The target is the chemotaxis protein CheW from Desulfobacterales, a relative of the adaptor that links bacterial chemoreceptors to their signaling kinase. The site poses a mixed chemical problem. Greasy side chains form a patch from which a binder must exclude water, yet arginines, a lysine and glutamates stand close by, so nonpolar cover and charge have to be arranged side by side. The binder is a small protein of 63 residues. Structures and binding outcomes alike are computed here, not measured, and either could be mistaken.

Target sequence: MSEIDTVQNKQFFVFRVDSQRFAIKLESVEKVIRAIELINVPESLSFLMGLINMEGRIIPAFDIRKRFNLPSKELDIQDRILISSSSRGTIAVIVDEVEGIVAFSSHKMYSASEIFPNMDQYIEGVWKDGENTAIVYNVDKLFPDFNSKDLDVVLTESKI

Starting binder sequence: MKLKLKNGISLEIRKNKKSGKYQIYLKDKDGLLLPFPFPSKSFKEAFKAFIKAYKFFLKKFLP

In the starting model, the binder's Phe36, Pro37 and Leu34 cover the target's nonpolar patch, which includes Phe68, Phe116, Ile123, Val126 and Ile135. Phe56, Phe57 and Phe61, on the binder's helix, extend this cover toward Tyr110 and Ile115. At the polar edge, the binder's Asp28 forms a salt bridge with the target's Arg21, while Asn7 and Ile9 lie near Lys128 and Glu131. Each step below alters the best design so far.

The Phe36Tyr + Phe57Trp variant binds the target much worse, probably. Phe36 sits in a loop and packs against the target's Phe116, Ile123, Val126 and Ile135; Phe57, on the helix, packs against Ile115 and Val126. The model settles on no reliable placement for either new side chain. Tyrosine's added hydroxyl may suit so nonpolar a pocket poorly, but the pair cannot show which substitution does the harm. The starting design stays in place.

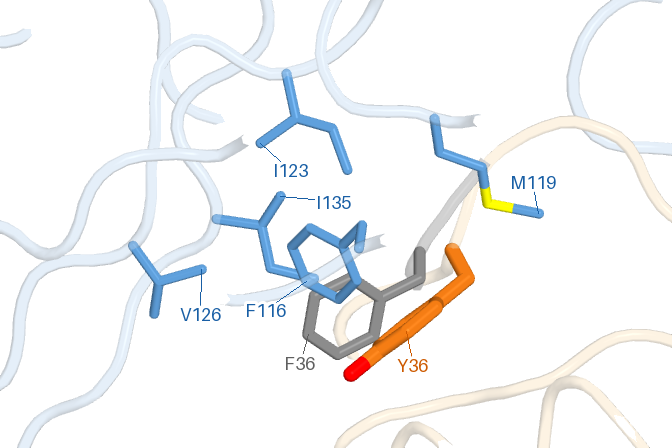
Close-up of Phe36Tyr, with the old side chain in gray, the new one in orange and the target's Phe116, Met119, Ile123, Val126 and Ile135 in blue. The close-ups each come from a single predicted structure, whose polar contacts are dashed; the text counts only contacts that most of the models share.

In simulations of the complex with the target, the Leu34Glu + Pro37Ala variant is predicted to bind far less favorably than the best design so far. Leu34, on the fourth strand, packs on the target's Thr133, Ala134 and Ile135, and Pro37, in the loop that follows, on Phe68, Ile123 and Tyr137. Neither replacement is placed with confidence. A likely reason is that glutamate brings a negative charge to a largely nonpolar surface, though alanine's share remains unknown. Both substitutions are dropped.

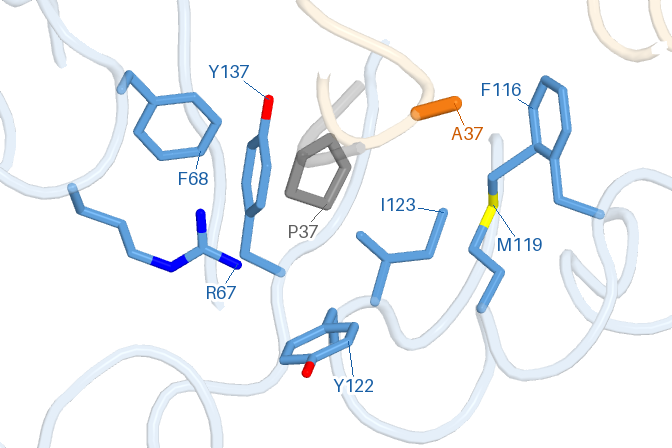
Close-up of Pro37Ala, with the variant laid onto the earlier design's pose, beside the target's Arg67, Phe68, Phe116, Met119, Tyr122, Ile123 and Tyr137.

If we introduce Ile9Val, what we will see is looser binding, according to the prediction. Ile9, on the second strand, packs against the target's Lys128, Glu131 and Thr133. Valine is just as nonpolar but smaller, so it may cover these neighbors less well; its modelled position is too uncertain to confirm that. Isoleucine is kept.

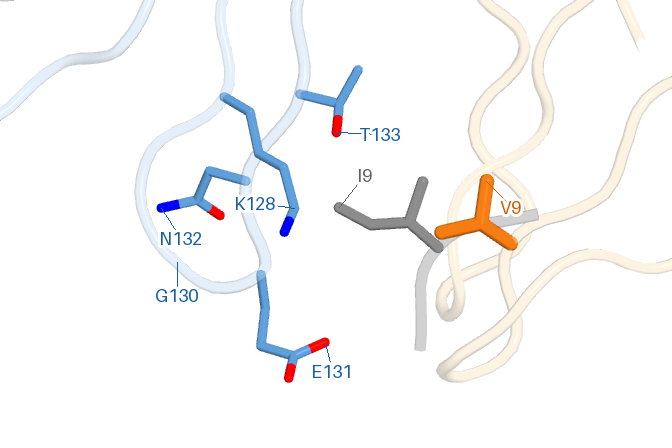
Close-up of Ile9Val beside the target's Lys128, Gly130, Glu131, Asn132 and Thr133.

Per the model, Asn7Val + Leu33Ile probably impairs recognition of the target severely. Asn7 lies in a loop against the target's Gly130 and Glu131. Leu33, on the fourth strand, packs on Gln20 and pairs with Arg21, backbone to backbone. The new contacts cannot be read reliably. Valine gives up asparagine's polar group beside a charged glutamate, which may be part of the cost. The best design so far is unchanged.

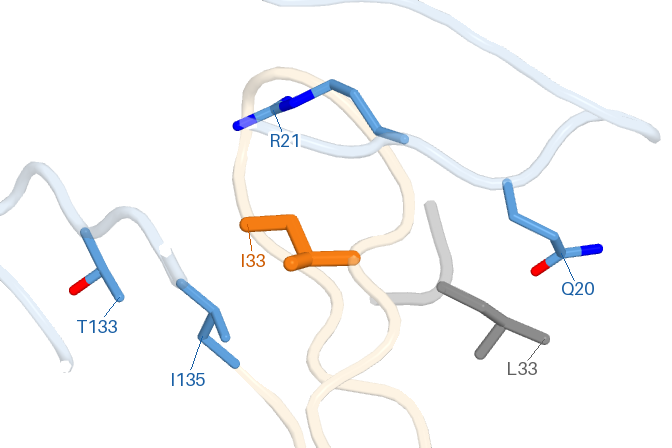
Close-up of Leu33Ile beside the target's Gln20, Arg21, Thr133 and Ile135.

Assessed Leu26Met + Phe61Tyr; the binder is predicted to underperform the best design so far. Leu26, on the third strand, packs on the target's Ile135, and Phe61, near the end of the helix, on Tyr110 and Lys128. Both replacements lack a dependable modelled position, so the contacts do not explain the loss or divide it between the two. Neither is carried forward.

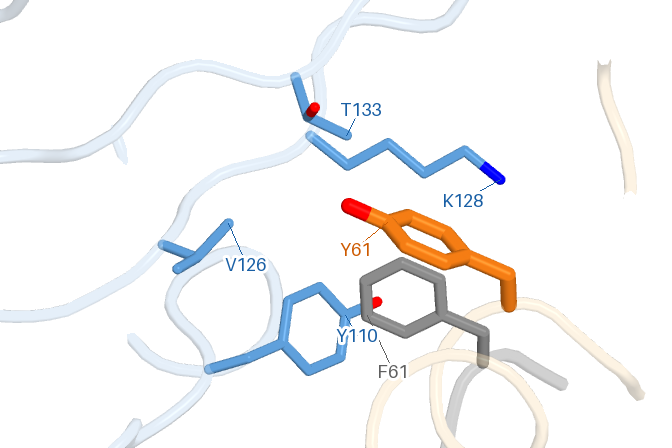
Close-up of Phe61Tyr beside the target's Tyr110, Val126, Lys128 and Thr133.

The Leu26Tyr + Lys52Asn variant binds the target much worse, probably. Leucine's contact at position 26 is again Ile135, while Lys52, on the helix, lies against the target's Ile115. No trustworthy placement emerges for tyrosine or asparagine. Tyrosine is bulkier and more polar than leucine, which may not suit the space beside Ile135, but the shorter Asn52 could matter too. Leu26 and Lys52 return.

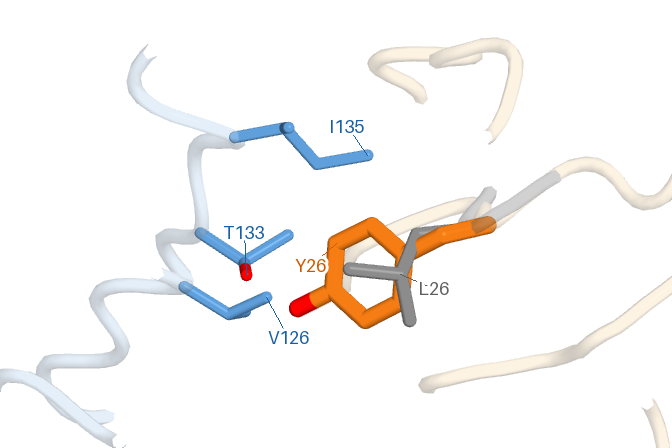
Close-up of Leu26Tyr, with the variant laid onto the earlier design's pose, beside the target's Val126, Thr133 and Ile135.

In simulations of the complex with the target, the Asn7Asp variant is predicted to bind far more favorably than the best design so far. The new side chain keeps asparagine's packing on Gly130 and Glu131 and adds a salt bridge with the target's Lys128. Opposite charges probably account for much of the gain, which comes even though the backbone hydrogen bond from the binder's Lys60 to Tyr110 is lost. Asp7 is carried forward.

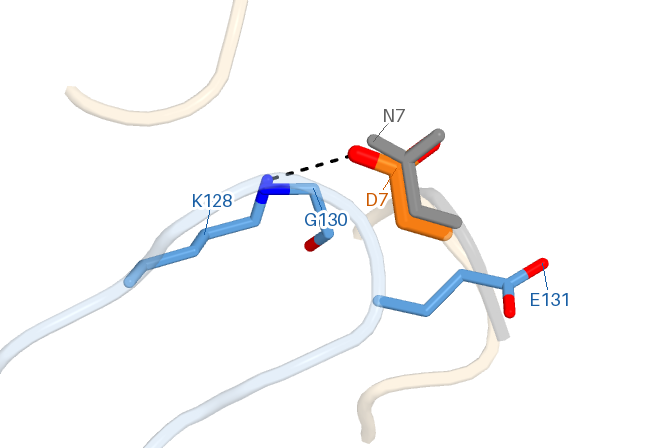
Close-up of Asn7Asp beside the target's Lys128, Gly130 and Glu131.

If we introduce Phe36Arg + Phe56Tyr, what we will see is much looser binding, by prediction. Phe36 now also touches the target's Met119, in addition to its four earlier partners. Phe56, on the helix, packs on Tyr110, Glu114 and Ile115. The variant's contacts are not resolved with confidence. Arginine would bring a positive charge into nonpolar surroundings, a probable penalty, although Tyr56 may contribute. The design with Asp7 remains the best.

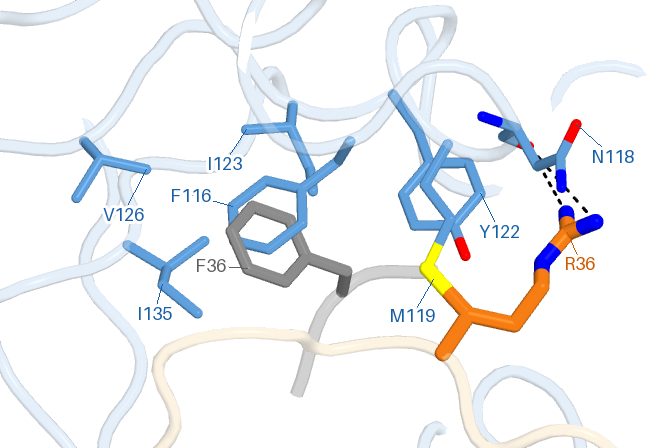
Close-up of Phe36Arg beside the target's Phe116, Asn118, Met119, Tyr122, Ile123, Val126 and Ile135.

Per the model, Phe61Tyr probably impairs recognition of the target, and by a wide margin. This is one of the two substitutions tried earlier alongside Leu26Met, now on its own. Phe61 packs on the target's Tyr110 and Lys128; Tyr61 keeps Lys128 but loses Tyr110. The added hydroxyl may disturb the packing of one aromatic ring near another. Phenylalanine is retained.

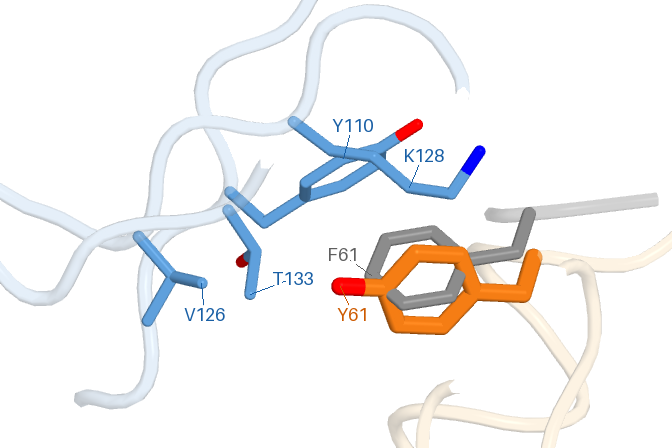
Close-up of Phe61Tyr, tried alone, beside the target's Tyr110, Val126, Lys128 and Thr133.

Assessed Leu32Ile + Leu34Met; the binder is predicted to outperform the best design so far. Both positions are on the fourth strand. Ile32 keeps leucine's contacts with the target's Arg16 and Arg21, and Met34 keeps those with Arg21, Thr133, Ala134 and Ile135. The differences lie elsewhere: the binder's Lys18 side chain now hydrogen-bonds to the backbone of Leu70, Leu26 reaches Thr133, and Pro37 reaches Tyr122. These additions may explain the gain, but the two substitutions cannot be separated. Both are carried forward.

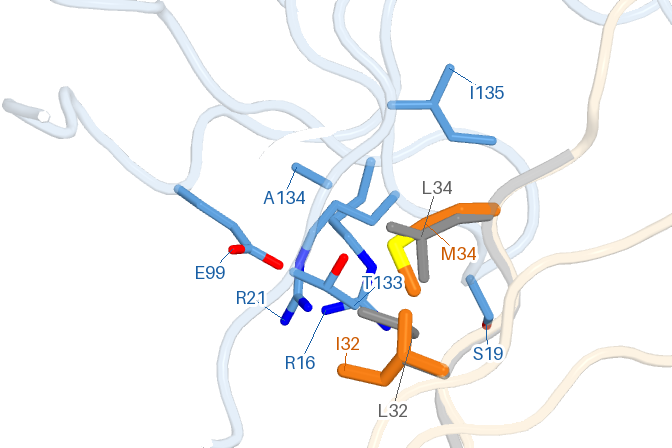
Close-up of Leu34Met and Leu32Ile beside the target's Arg16, Ser19, Arg21, Glu99, Thr133, Ala134 and Ile135.

The Leu33Arg + Phe36His variant binds the target much worse, probably. Arg33 keeps leucine's packing on Gln20 and its backbone pairing with Arg21. His36 holds on to Met119 and touches Phe116, but gives up Ile123, Val126 and Ile135. Histidine is more polar than phenylalanine, which probably fits this pocket badly. Lys18 also loses its hydrogen bond to Leu70, and Asp7 its packing on Gly130. Neither substitution is kept.

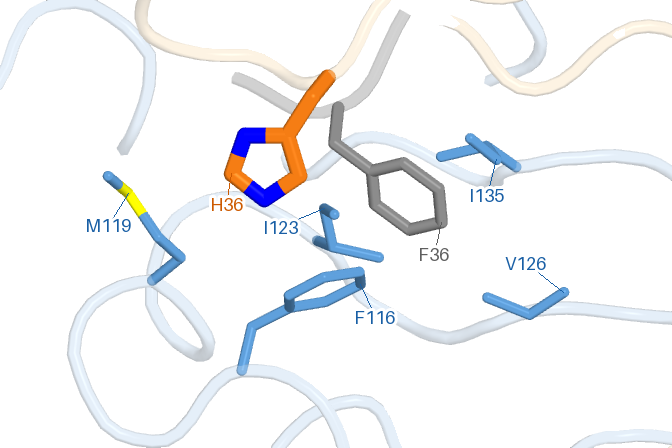
Close-up of Phe36His beside the target's Phe116, Met119, Ile123, Val126 and Ile135.

In simulations of the complex with the target, the Phe36Tyr variant is predicted to bind far less favorably than the best design so far. Tyrosine was first tried here together with Phe57Trp; this step tests it alone, in an improved design. Phe36 packs on Met119, Ile123, Val126 and Ile135, and the model gives tyrosine no firm position among them. The extra hydroxyl, polar in a greasy pocket, is the plausible cause. Phe36 stays.

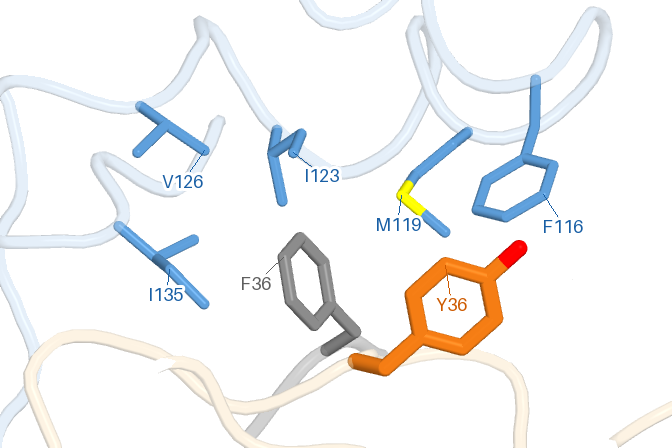
Close-up of Phe36Tyr, with the variant laid onto the earlier design's pose, beside the target's Phe116, Met119, Ile123, Val126 and Ile135.

If we introduce Leu26Ala + Lys29Asp, what we will see is much looser binding, the model suggests. Leu26 packs on the target's Thr133 and Ile135, while Lys29, in a loop, lies against Glu131. The replacements' own contacts are unresolved. Aspartate would set a negative charge near that glutamate, a likely cost, but alanine's smaller side chain could be equally to blame. Both are rejected.

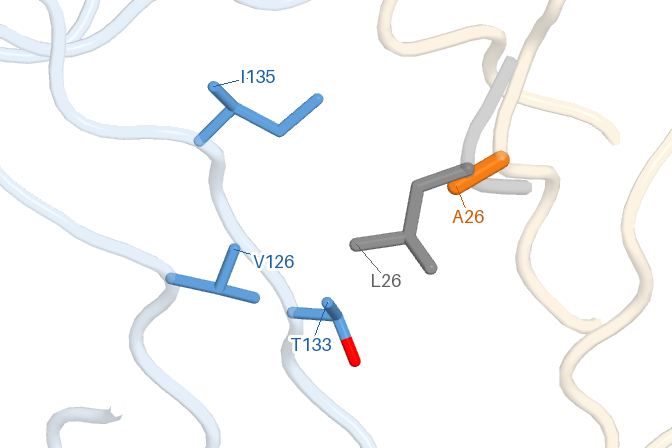
Close-up of Leu26Ala beside the target's Val126, Thr133 and Ile135.

Per the model, Ile9Phe + Lys18Glu probably impairs recognition of the target severely. Phe9 keeps isoleucine's contacts with Lys128 and Thr133 and adds Glu131. Glu18, in a loop, has no lasting contact, so lysine's hydrogen bond to the backbone of Leu70 disappears. Asp7 no longer packs on Gly130 or Glu131, and Leu26 leaves Ile135. Phenylalanine's greater size may disturb its surroundings, though the pair leaves this open. Ile9 and Lys18 return.

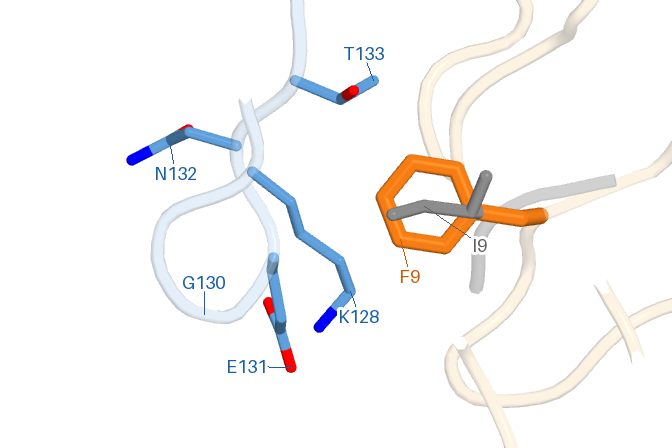
Close-up of Ile9Phe beside the target's Lys128, Gly130, Glu131, Asn132 and Thr133.

Assessed Asn16Arg + Met34Ile; the binder is predicted to underperform the best design so far. On the second strand, Asn16 hydrogen-bonds through its side chain to the backbone of the target's Asn69; Arg16 does so to both Phe68 and Asn69. Ile34 touches the same four residues as Met34. Against this, Lys18 loses its bond to Leu70, Leu33 its packing on Gln20, and Pro37 exchanges Tyr122 for Met119. The contacts are mixed and do not clearly explain the result. Asn16 and Met34 are kept.

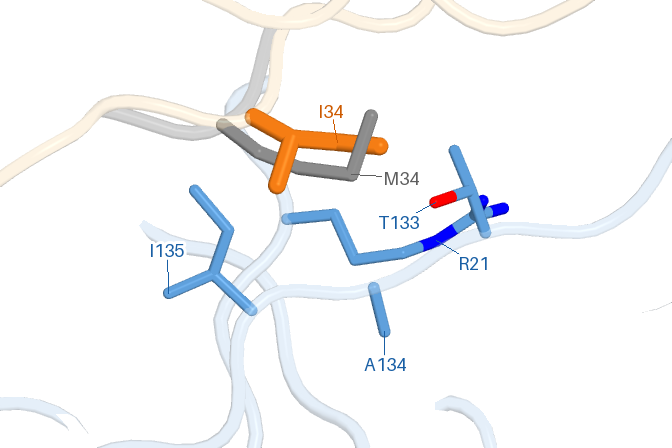
Close-up of Met34Ile beside the target's Arg21, Thr133, Ala134 and Ile135.

The Met34Gln + Phe38Met variant binds the target about equally, probably. Gln34 still packs on Arg21, Ala134 and Ile135, and its side chain hydrogen-bonds to the backbone of Thr133 and Ile135. Met38, in the loop, trades phenylalanine's contact with Met119 for Asn118 and Tyr122. The new hydrogen bonds may offset the loss of nonpolar character at position 34. With no clear gain, the best design so far stands.

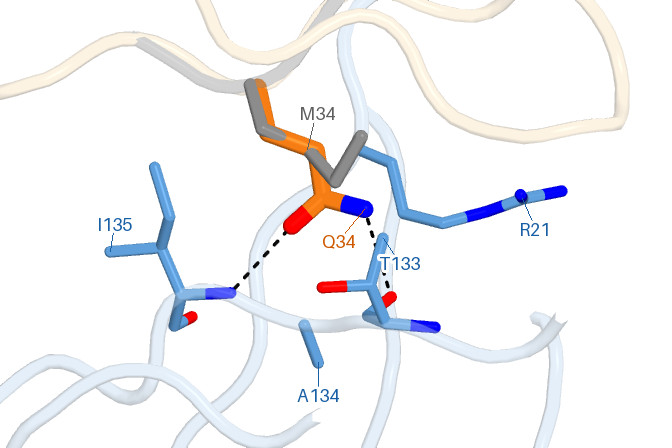
Close-up of Met34Gln beside the target's Arg21, Thr133, Ala134 and Ile135.

In simulations of the complex with the target, the Met34Phe + Pro39Ala variant is predicted to bind more favorably than the best design so far. Phe34 packs on Arg21, Ala134 and Ile135 and gains the target's Phe22, though it gives up Thr133. Ala39, in a loop where proline had no steady contact, only grazes Asn69. Elsewhere, the binder's Gln23 side chain hydrogen-bonds to the backbone of Phe68 and Asp30 forms a salt bridge with Arg21, while Lys18 loses its bond to Leu70. A large aromatic group probably suits the nonpolar surface near Phe22, but Ala39's share is not isolated. Both substitutions are carried forward.

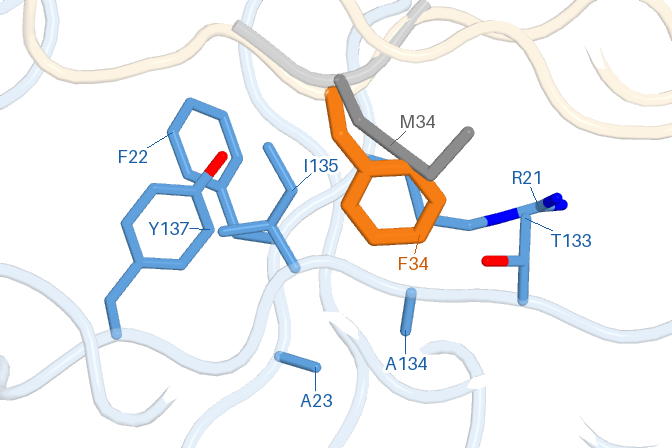
Close-up of Met34Phe beside the target's Arg21, Phe22, Ala23, Thr133, Ala134, Ile135 and Tyr137.

This last variant is the overall best. It carries Asn7Asp, Leu32Ile, Leu34Phe and Pro39Ala, and is predicted to bind far better than the starting design.

Final binder sequence: MKLKLKDGISLEIRKNKKSGKYQIYLKDKDGILFPFPFASKSFKEAFKAFIKAYKFFLKKFLP

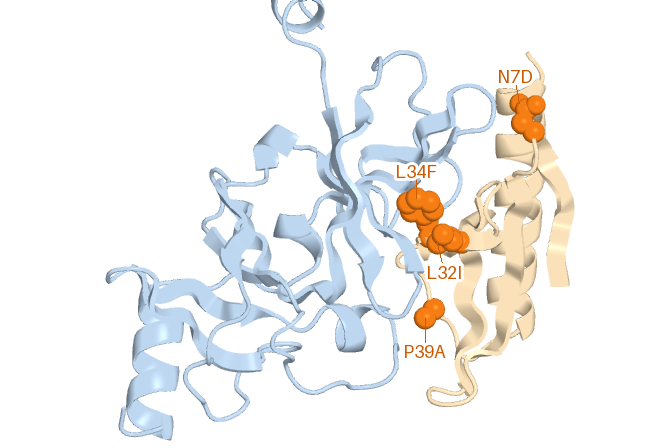
The whole final complex, with the target in pale blue, the binder in pale orange and the side chains that differ from the start shown as orange spheres.

What does this target want from a binder? The predictions favor a nonpolar core with well-matched charges at its edge. Position 36 calls for phenylalanine: tyrosine does poorly there even alone, and the pairs containing arginine or histidine fare no better. Position 61 also favors phenylalanine over tyrosine. Position 9 prefers isoleucine to the smaller valine; phenylalanine did poorly there too, but only alongside Lys18Glu.

At position 34, the predictions favor a large nonpolar side chain, with phenylalanine in the best design. Glutamate came with a large loss, isoleucine with a plain one and glutamine with no clear change, all in pairs, so the ranking is tentative. Leucine at 26 is the safest choice, since every pair that replaced it lost, though none tested it alone.

At the edge, the clearest lesson is aspartate at position 7, facing the target's Lys128. Asp28 and Asp30 apply the same logic to Arg21, although neither was varied. Lys29, near Glu131, is best left positive, with the caution that its replacement was tested only in a pair. Above all, the predictions advise against placing polar or charged groups in the pocket that Phe36 fills and, more tentatively, against setting like charges side by side.